# Side-chain preferences of a nanobody against a Flavobacterium RelE/ParE family toxin

Target, a type II toxin-antitoxin system toxin: MIIYELSRLSKLDLEEIWVWTLDNFSINQADYYIENLIYKIEEHCKHLDNKIVVEQHFLDYKYVLYQSHYIFYLKTSENKISIVRVLHQNRNITRILKNHS

Starting nanobody: QVQLQESGGGLVQAGGSLRLSCAASGRTGIIQSMGWFRQAPGKEREFVAAILRRDGSTNYADSVKGRFTISRDNAKNTVYLQMNSLKPEDTAVYYCAAKLGSDLRDGADYWGQGTQVTVSS

Predicted structure:
Amino acid sequence: MIIYELSRLSKLDLEEIWVWTLDNFSINQADYYIENLIYKIEEHCKHLDNKIVVEQHFLDYKYVLYQSHYIFYLKTSENKISIVRVLHQNRNITRILKNHS
Amino acid sequence: QVQLQESGGGLVQAGGSLRLSCAASGRTGIIQSMGWFRQAPGKEREFVAAILRRDGSTNYADSVKGRFTISRDNAKNTVYLQMNSLKPEDTAVYYCAAKLGSDLRDGADYWGQGTQVTVSS
Repeated sequence: MIIYELSRLSKLDLEEIWVWTLDNFSINQADYYIENLIYKIEEHCKHLDNKIVVEQHFLDYKYVLYQSHYIFYLKTSENKISIVRVLHQNRNITRILKNHS
Repeated sequence: QVQLQESGGGLVQAGGSLRLSCAASGRTGIIQSMGWFRQAPGKEREFVAAILRRDGSTNYADSVKGRFTISRDNAKNTVYLQMNSLKPEDTAVYYCAAKLGSDLRDGADYWGQGTQVTVSS
């Protein structure tokens, strides 16, 4: 069974996404977006465990897309991935990820 | 930022009851599960109970099933642990915990400071 952990920066990314969605939409939309984003990560772990997905790559990272956000991750052990960042598709992702490495 | 504050610990006779509370503050909407761990002196921290935001489903450690009940007040972002039929082996520091994911047993992202529960024989 593949599990995931959230990095410190990815937790801050999720908090920022929640605040932005609350400010621009509603608390119900903010809660819903975060809930389903986390669900997407959990489902992706199941797909990796069953080996039914072809992983997407960008720079030294792997990713999955949920709505407007890329979820970047790395494998940290045989049965674990680390969620490195959760970034809006309109951000300068290349610059952000190069500064992270 | 999410902060967790426990209350309700104390000293109680075996067979008695206590109710623990954990109030979450800050950006609490990101939390997908909340619950409790405990740590007795010289032992590892162990899972006690969890409740999911999505559907309110609950999960308990075998050692507390039937005696402890976790519940939630969404309006106040508060989680409760009703502890009945307490035993001396329930003596521990009880920690409120929160996670951005659904399975709190795998570990938590946020922790409270802990509240002492002491059950005397």

The site comprised a helical surface, including the target's K11, E15, W18, D31, E35, I38 and E42, together with its strand residues Y4 and L6. All structures and binding effects described here were computed, not measured. Residues are numbered sequentially along each chain, without an antibody numbering scheme. Each round edited the nanobody and was compared with the parent sequence, the best design up to that point.

## CDR1 against the helical surface

With Q32→Y in round 1, predicted binding came out weaker than for the parent sequence. The CDR1 glutamine had packed against the target's I38. The tyrosine variant could not be placed reliably, so poor accommodation of the ring was only a possible explanation.

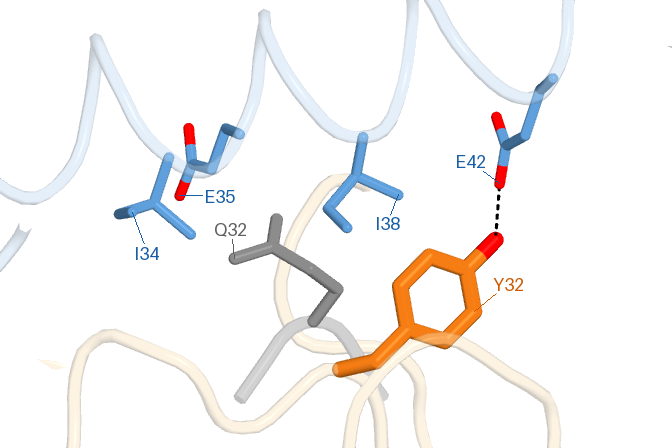
Q32→Y beside the target's I34, E35, I38 and E42, with the old side chain gray, the new one orange and target residues blue. Dashes in these pictures mark polar contacts in a single prediction; some don't hold up in repeat predictions, and the text doesn't count them.

Round 2, G29→N, was read as a probable loss in predicted affinity. This CDR1 glycine had only grazed the target's W18 and D31, and the variant's pose was uncertain. Glycine permits backbone angles that other residues disfavor, which may have mattered here.

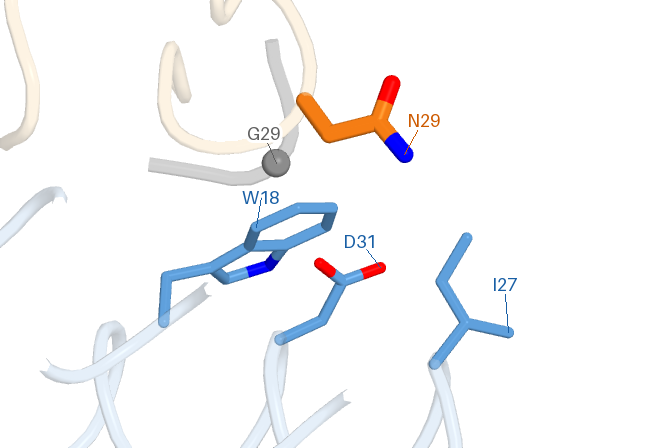
G29→N with the target's W18, I27 and D31.

In terms of modelled binding, G29→S in round 3 was a step backward. No dependable pose emerged, but the result suggested that even a small side chain was unwelcome beside the target's W18 and D31.

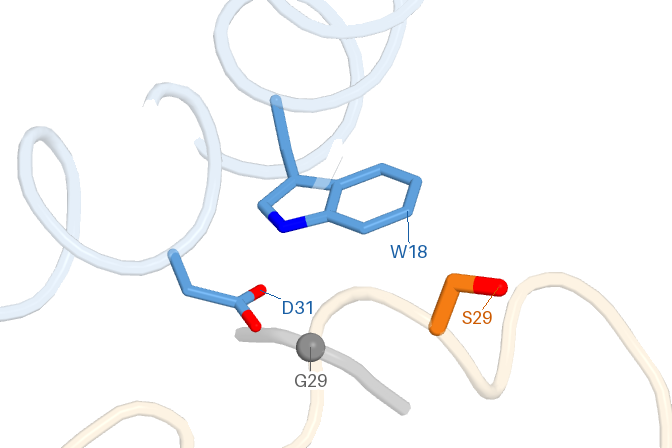
G29→S with the target's W18 and D31.

## The three loops along the charged rim

For R54→K in round 4, computed affinity did not depart from that of the parent sequence, which was retained. The CDR2 arginine had packed against the target's E35 and formed a salt bridge with it. Lysine preserved the positive charge, although its contacts could not be established.

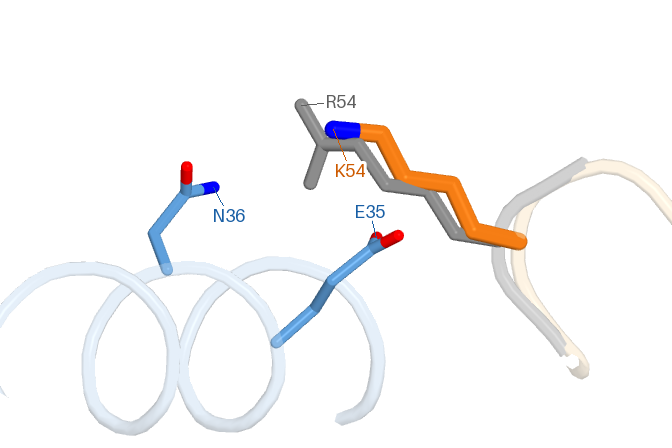
R54→K with the target's E35 and N36.

With S102→G in round 5, predicted binding came out stronger, and the edit was carried forward. The CDR3 serine had hydrogen-bonded to the target's E42, partly through its backbone, whereas glycine made a backbone hydrogen bond to the target's Y4. The binder's R53 gained packing and a salt bridge with E35, while its I30, R54 and L100 lost packing against the target's I34, E35 and L6, respectively. A more flexible loop may have allowed this exchange.

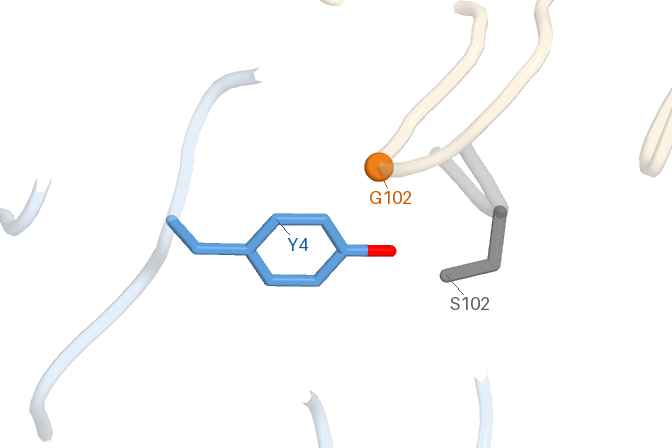
S102→G with the target's Y4, the old binder laid onto the new pose.

Round 6, R27→T, was judged a probable gain in modelled affinity and was also kept. The CDR1 arginine had formed a salt bridge with the target's E15 and lain against W18 and V19. Threonine hydrogen-bonded to E15 and packed on E15 and W18, while the binder's Y110 lost its hydrogen bond to E15. A compact polar residue, with less mobility to give up on binding, may have suited this surface better.

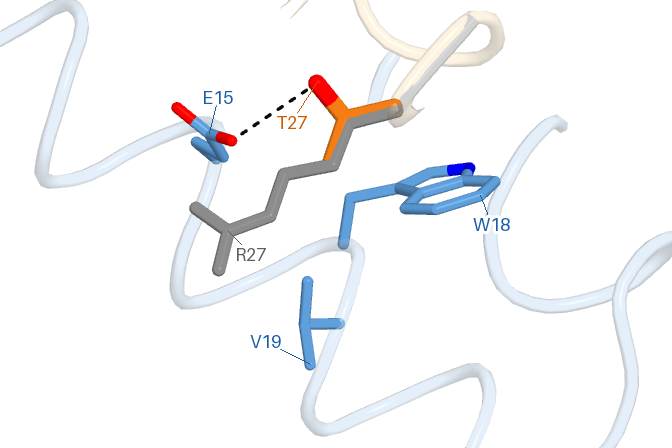
R27→T with the target's E15, W18 and V19.

In terms of predicted binding, D109→N in round 7 was a large improvement and produced the next parent sequence. The CDR3 aspartate had packed against the target's K11 and formed a salt bridge with it. In a shifted pose, asparagine hydrogen-bonded to Y4, packed on L6 and made a backbone hydrogen bond with K11. A neutral amide, able to donate as well as accept hydrogen bonds, plausibly fitted better beside the nonpolar L6.

The shift also brought the binder's Q1 against the target's L12 and I30 against L14, and gave V2 a backbone hydrogen bond to E15. The binder's T27 lost its hydrogen bond to E15, and Q32 and R54 lost their packing on the target's I38 and Y39. The gain therefore probably reflected the whole rearrangement.

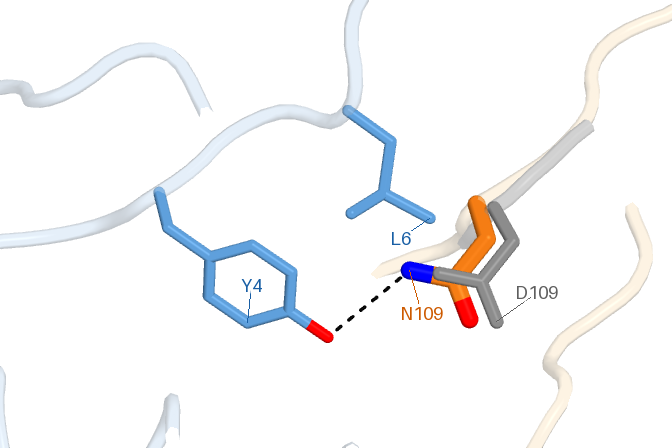
D109→N with the target's Y4 and L6, the old binder laid onto the new pose.

## CDR1 beside E35 and W18

When Q32→Y was revisited in round 8, computed affinity improved, and the tyrosine was retained. Both residues packed against the target's E35, so the contacts alone did not explain the gain, though a ring offers a broader surface. In round 1 this position had faced I38, and the opposite outcomes suggested that the edit's value depended on the pose established in between.

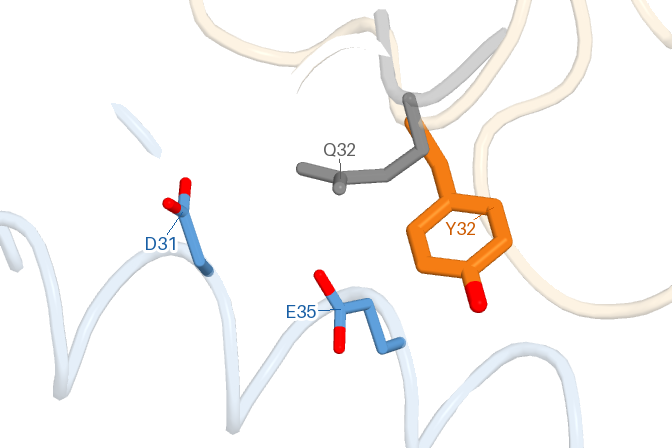
Q32→Y with the target's D31 and E35.

With G29→T in round 9, predicted binding came out far weaker. The glycine still made only glancing contact with the target's W18 and D31, and the variant's placement was unreliable. Together with the asparagine and serine results, this pointed to a need for glycine's small size or backbone freedom.

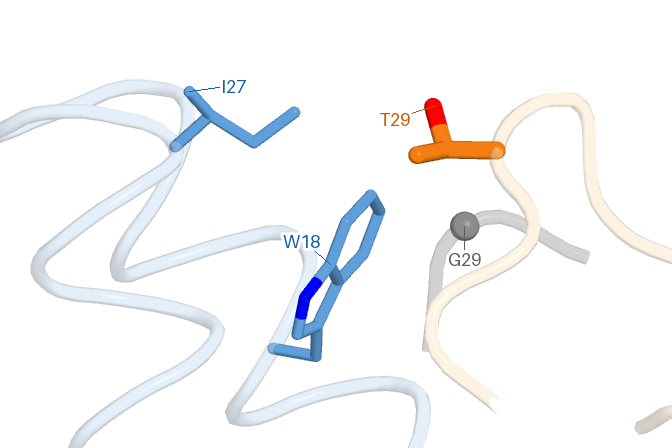
G29→T with the target's W18 and I27, the variant laid onto the earlier design's pose.

Round 10, Y32→I, was read as a probable large loss in modelled affinity. The tyrosine had rested on the target's E35, and no trustworthy pose was found for isoleucine. Hydrophobicity alone was apparently insufficient at this CDR1 position.

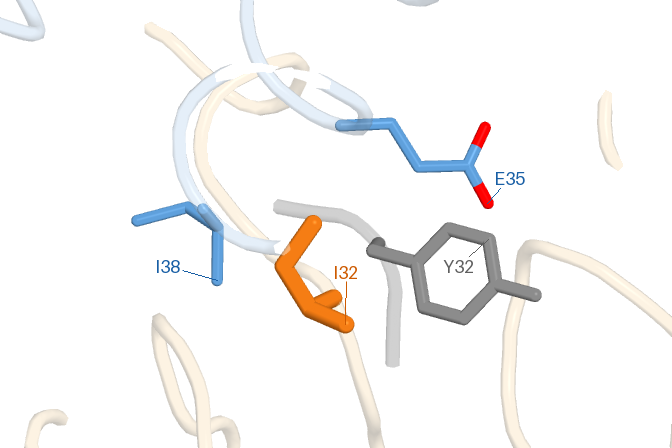
Y32→I with the target's E35 and I38.

## Loop contacts from the strand edge to the acidic patch

In terms of predicted binding, K99→E in round 11 was a long step backward. In the parent sequence, this CDR3 lysine formed a salt bridge with the target's E42. The variant's geometry was unresolved, but reversing the charge would be expected to turn attraction into repulsion.

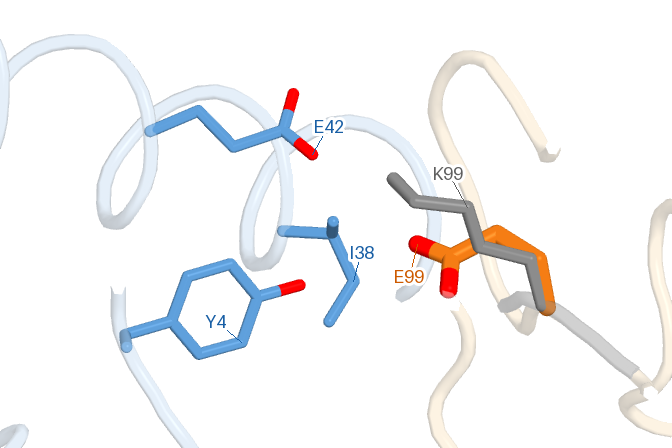
K99→E with the target's Y4, I38 and E42, the variant laid onto the earlier design's pose.

For Y32→T in round 12, computed affinity declined sharply. The pose was again uncertain. Like isoleucine, threonine is short and branched near the backbone, and it probably could not reproduce the ring's packing on the target's E35.

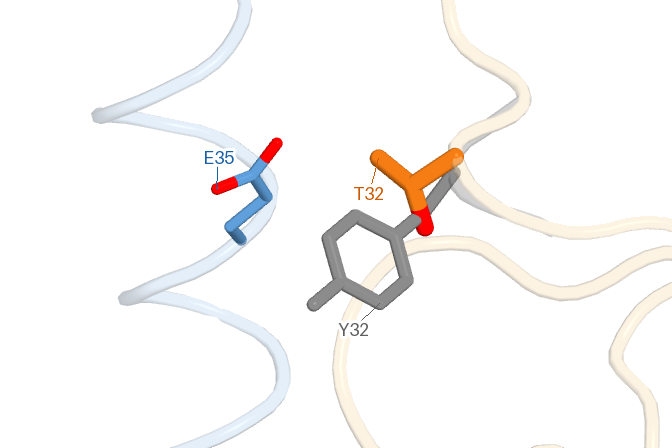
Y32→T with the target's E35, the variant laid onto the earlier design's pose.

With N109→V in round 13, predicted binding came out much weaker. The asparagine had engaged the target's Y4, L6 and K11, while the valine variant could not be positioned with confidence. Valine is also uncharged but has no hydrogen-bonding side chain, so removing the charge was probably only part of what asparagine had offered.

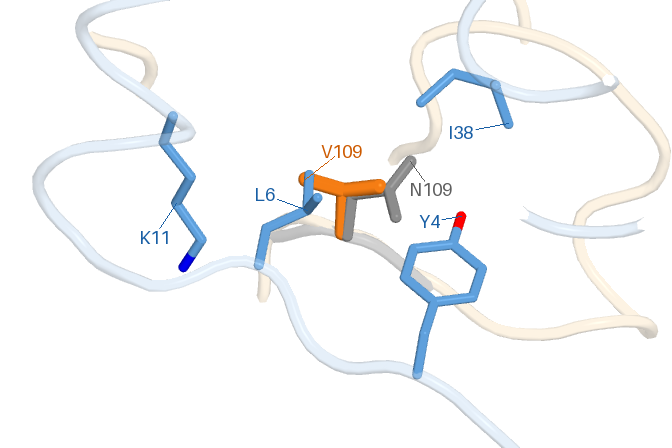
N109→V with the target's Y4, L6, K11 and I38, the variant laid onto the earlier design's pose.

Round 14, I30→W, was judged a probable large loss in modelled affinity. Tryptophan at this CDR1 position packed against the same target residues as isoleucine: L14, E15, W18 and I34. However, the binder's V2 and Y110 both lost their hydrogen bonds to E15, the latter having re-formed since round 6. The bulkier ring may have displaced these neighbors.

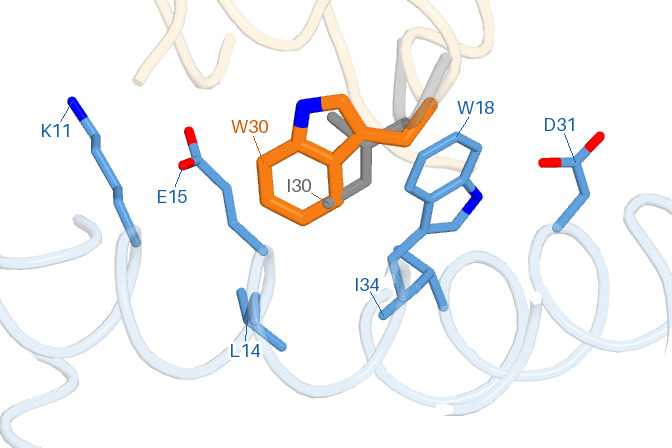
I30→W with the target's K11, L14, E15, W18, D31 and I34.

In terms of predicted binding, R54→T in round 15 was a major setback. No reliable pose was obtained, but a short, neutral side chain could not have kept the arginine's salt bridge from CDR2 to the target's E35.

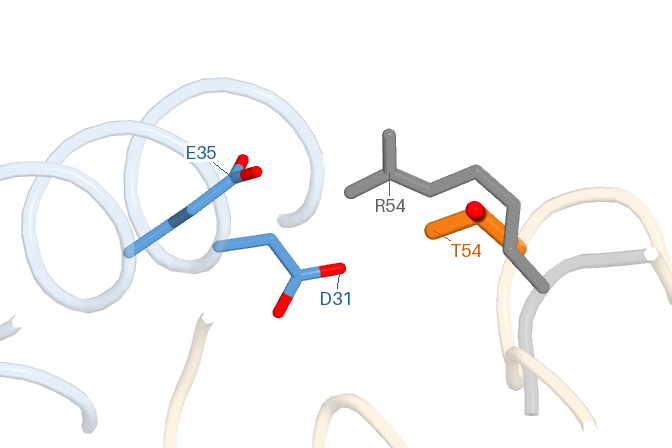
R54→T with the target's D31 and E35.

For Y110→W in round 16, computed affinity fell steeply. Both residues at this CDR3 position packed on the target's K11, but only tyrosine hydrogen-bonded to E15. New hydrogen bonds from the binder's T27 to E15 and from K99 to the target's Y4 apparently did not compensate for the missing hydroxyl or the larger ring.

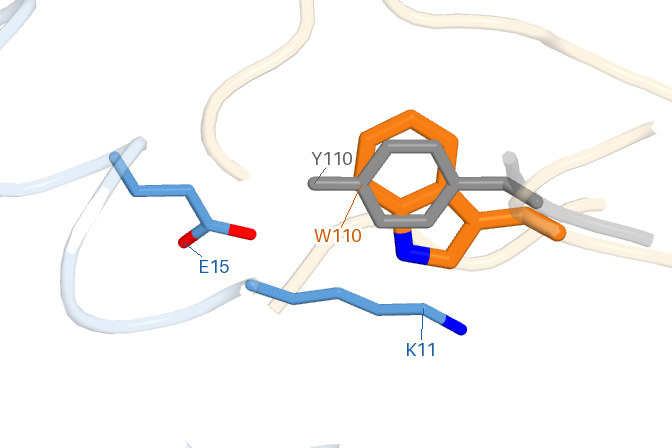
Y110→W with the target's K11 and E15.

With R54→Y in round 17, predicted binding came out far weaker, and the pose was doubtful. Tyrosine supplied bulk but no charge to pair with the target's E35. Only lysine had matched arginine, albeit in an earlier parent sequence, which suggested that positive charge was the important property.

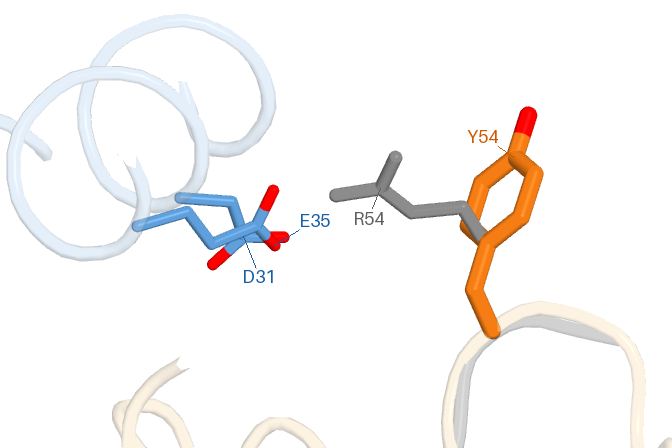
R54→Y with the target's D31 and E35, the variant laid onto the earlier design's pose.

## The interface as a whole

The best design, obtained in round 8, carried R27→T/Q32→Y/S102→G/D109→N. Its interface was modelled with confidence, and it was predicted to bind far better than the starting nanobody.

Final nanobody: QVQLQESGGGLVQAGGSLRLSCAASGTTGIIYSMGWFRQAPGKEREFVAAILRRDGSTNYADSVKGRFTISRDNAKNTVYLQMNSLKPEDTAVYYCAAKLGGDLRDGANYWGQGTQVTVSS

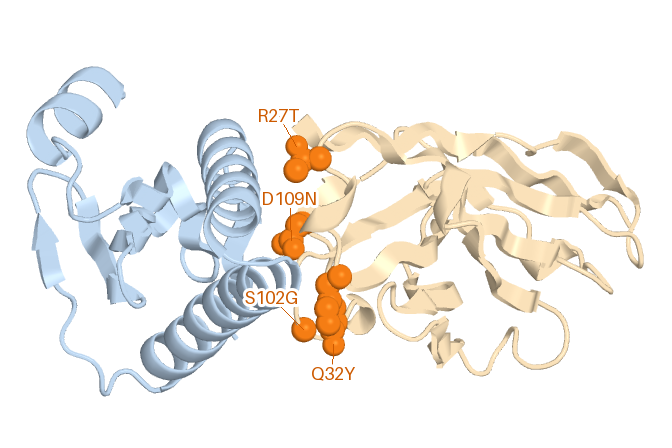
The whole final complex, with the target pale blue, the binder pale orange and the side chains that differ from the start as orange spheres.

The predictions favored a nonpolar center flanked by complementary charges. The binder's I30 packed among the target's L14, E15, W18 and I34, where a medium-sized aliphatic residue was preferred to tryptophan, and L100, which was never varied, covered L14 and I38. The binder's R53, R54 and K99 paired with the target's D31, E35 and E42. Positive charge was favored at positions 54 and 99, while position 53 went untested.

Near the target's Y4, L6, K11 and E15, the predictions favored neutral polar side chains: asparagine at binder position 109, tyrosine at 110 and threonine at 27. Glycine was preferred at 29 and 102, and tyrosine at 32 once that position faced E35. The changes to avoid were side chains at 29, tryptophan at 30 or 110, short branched residues at 32, aspartate or valine at 109, neutral residues at 54 and charge reversal at 99.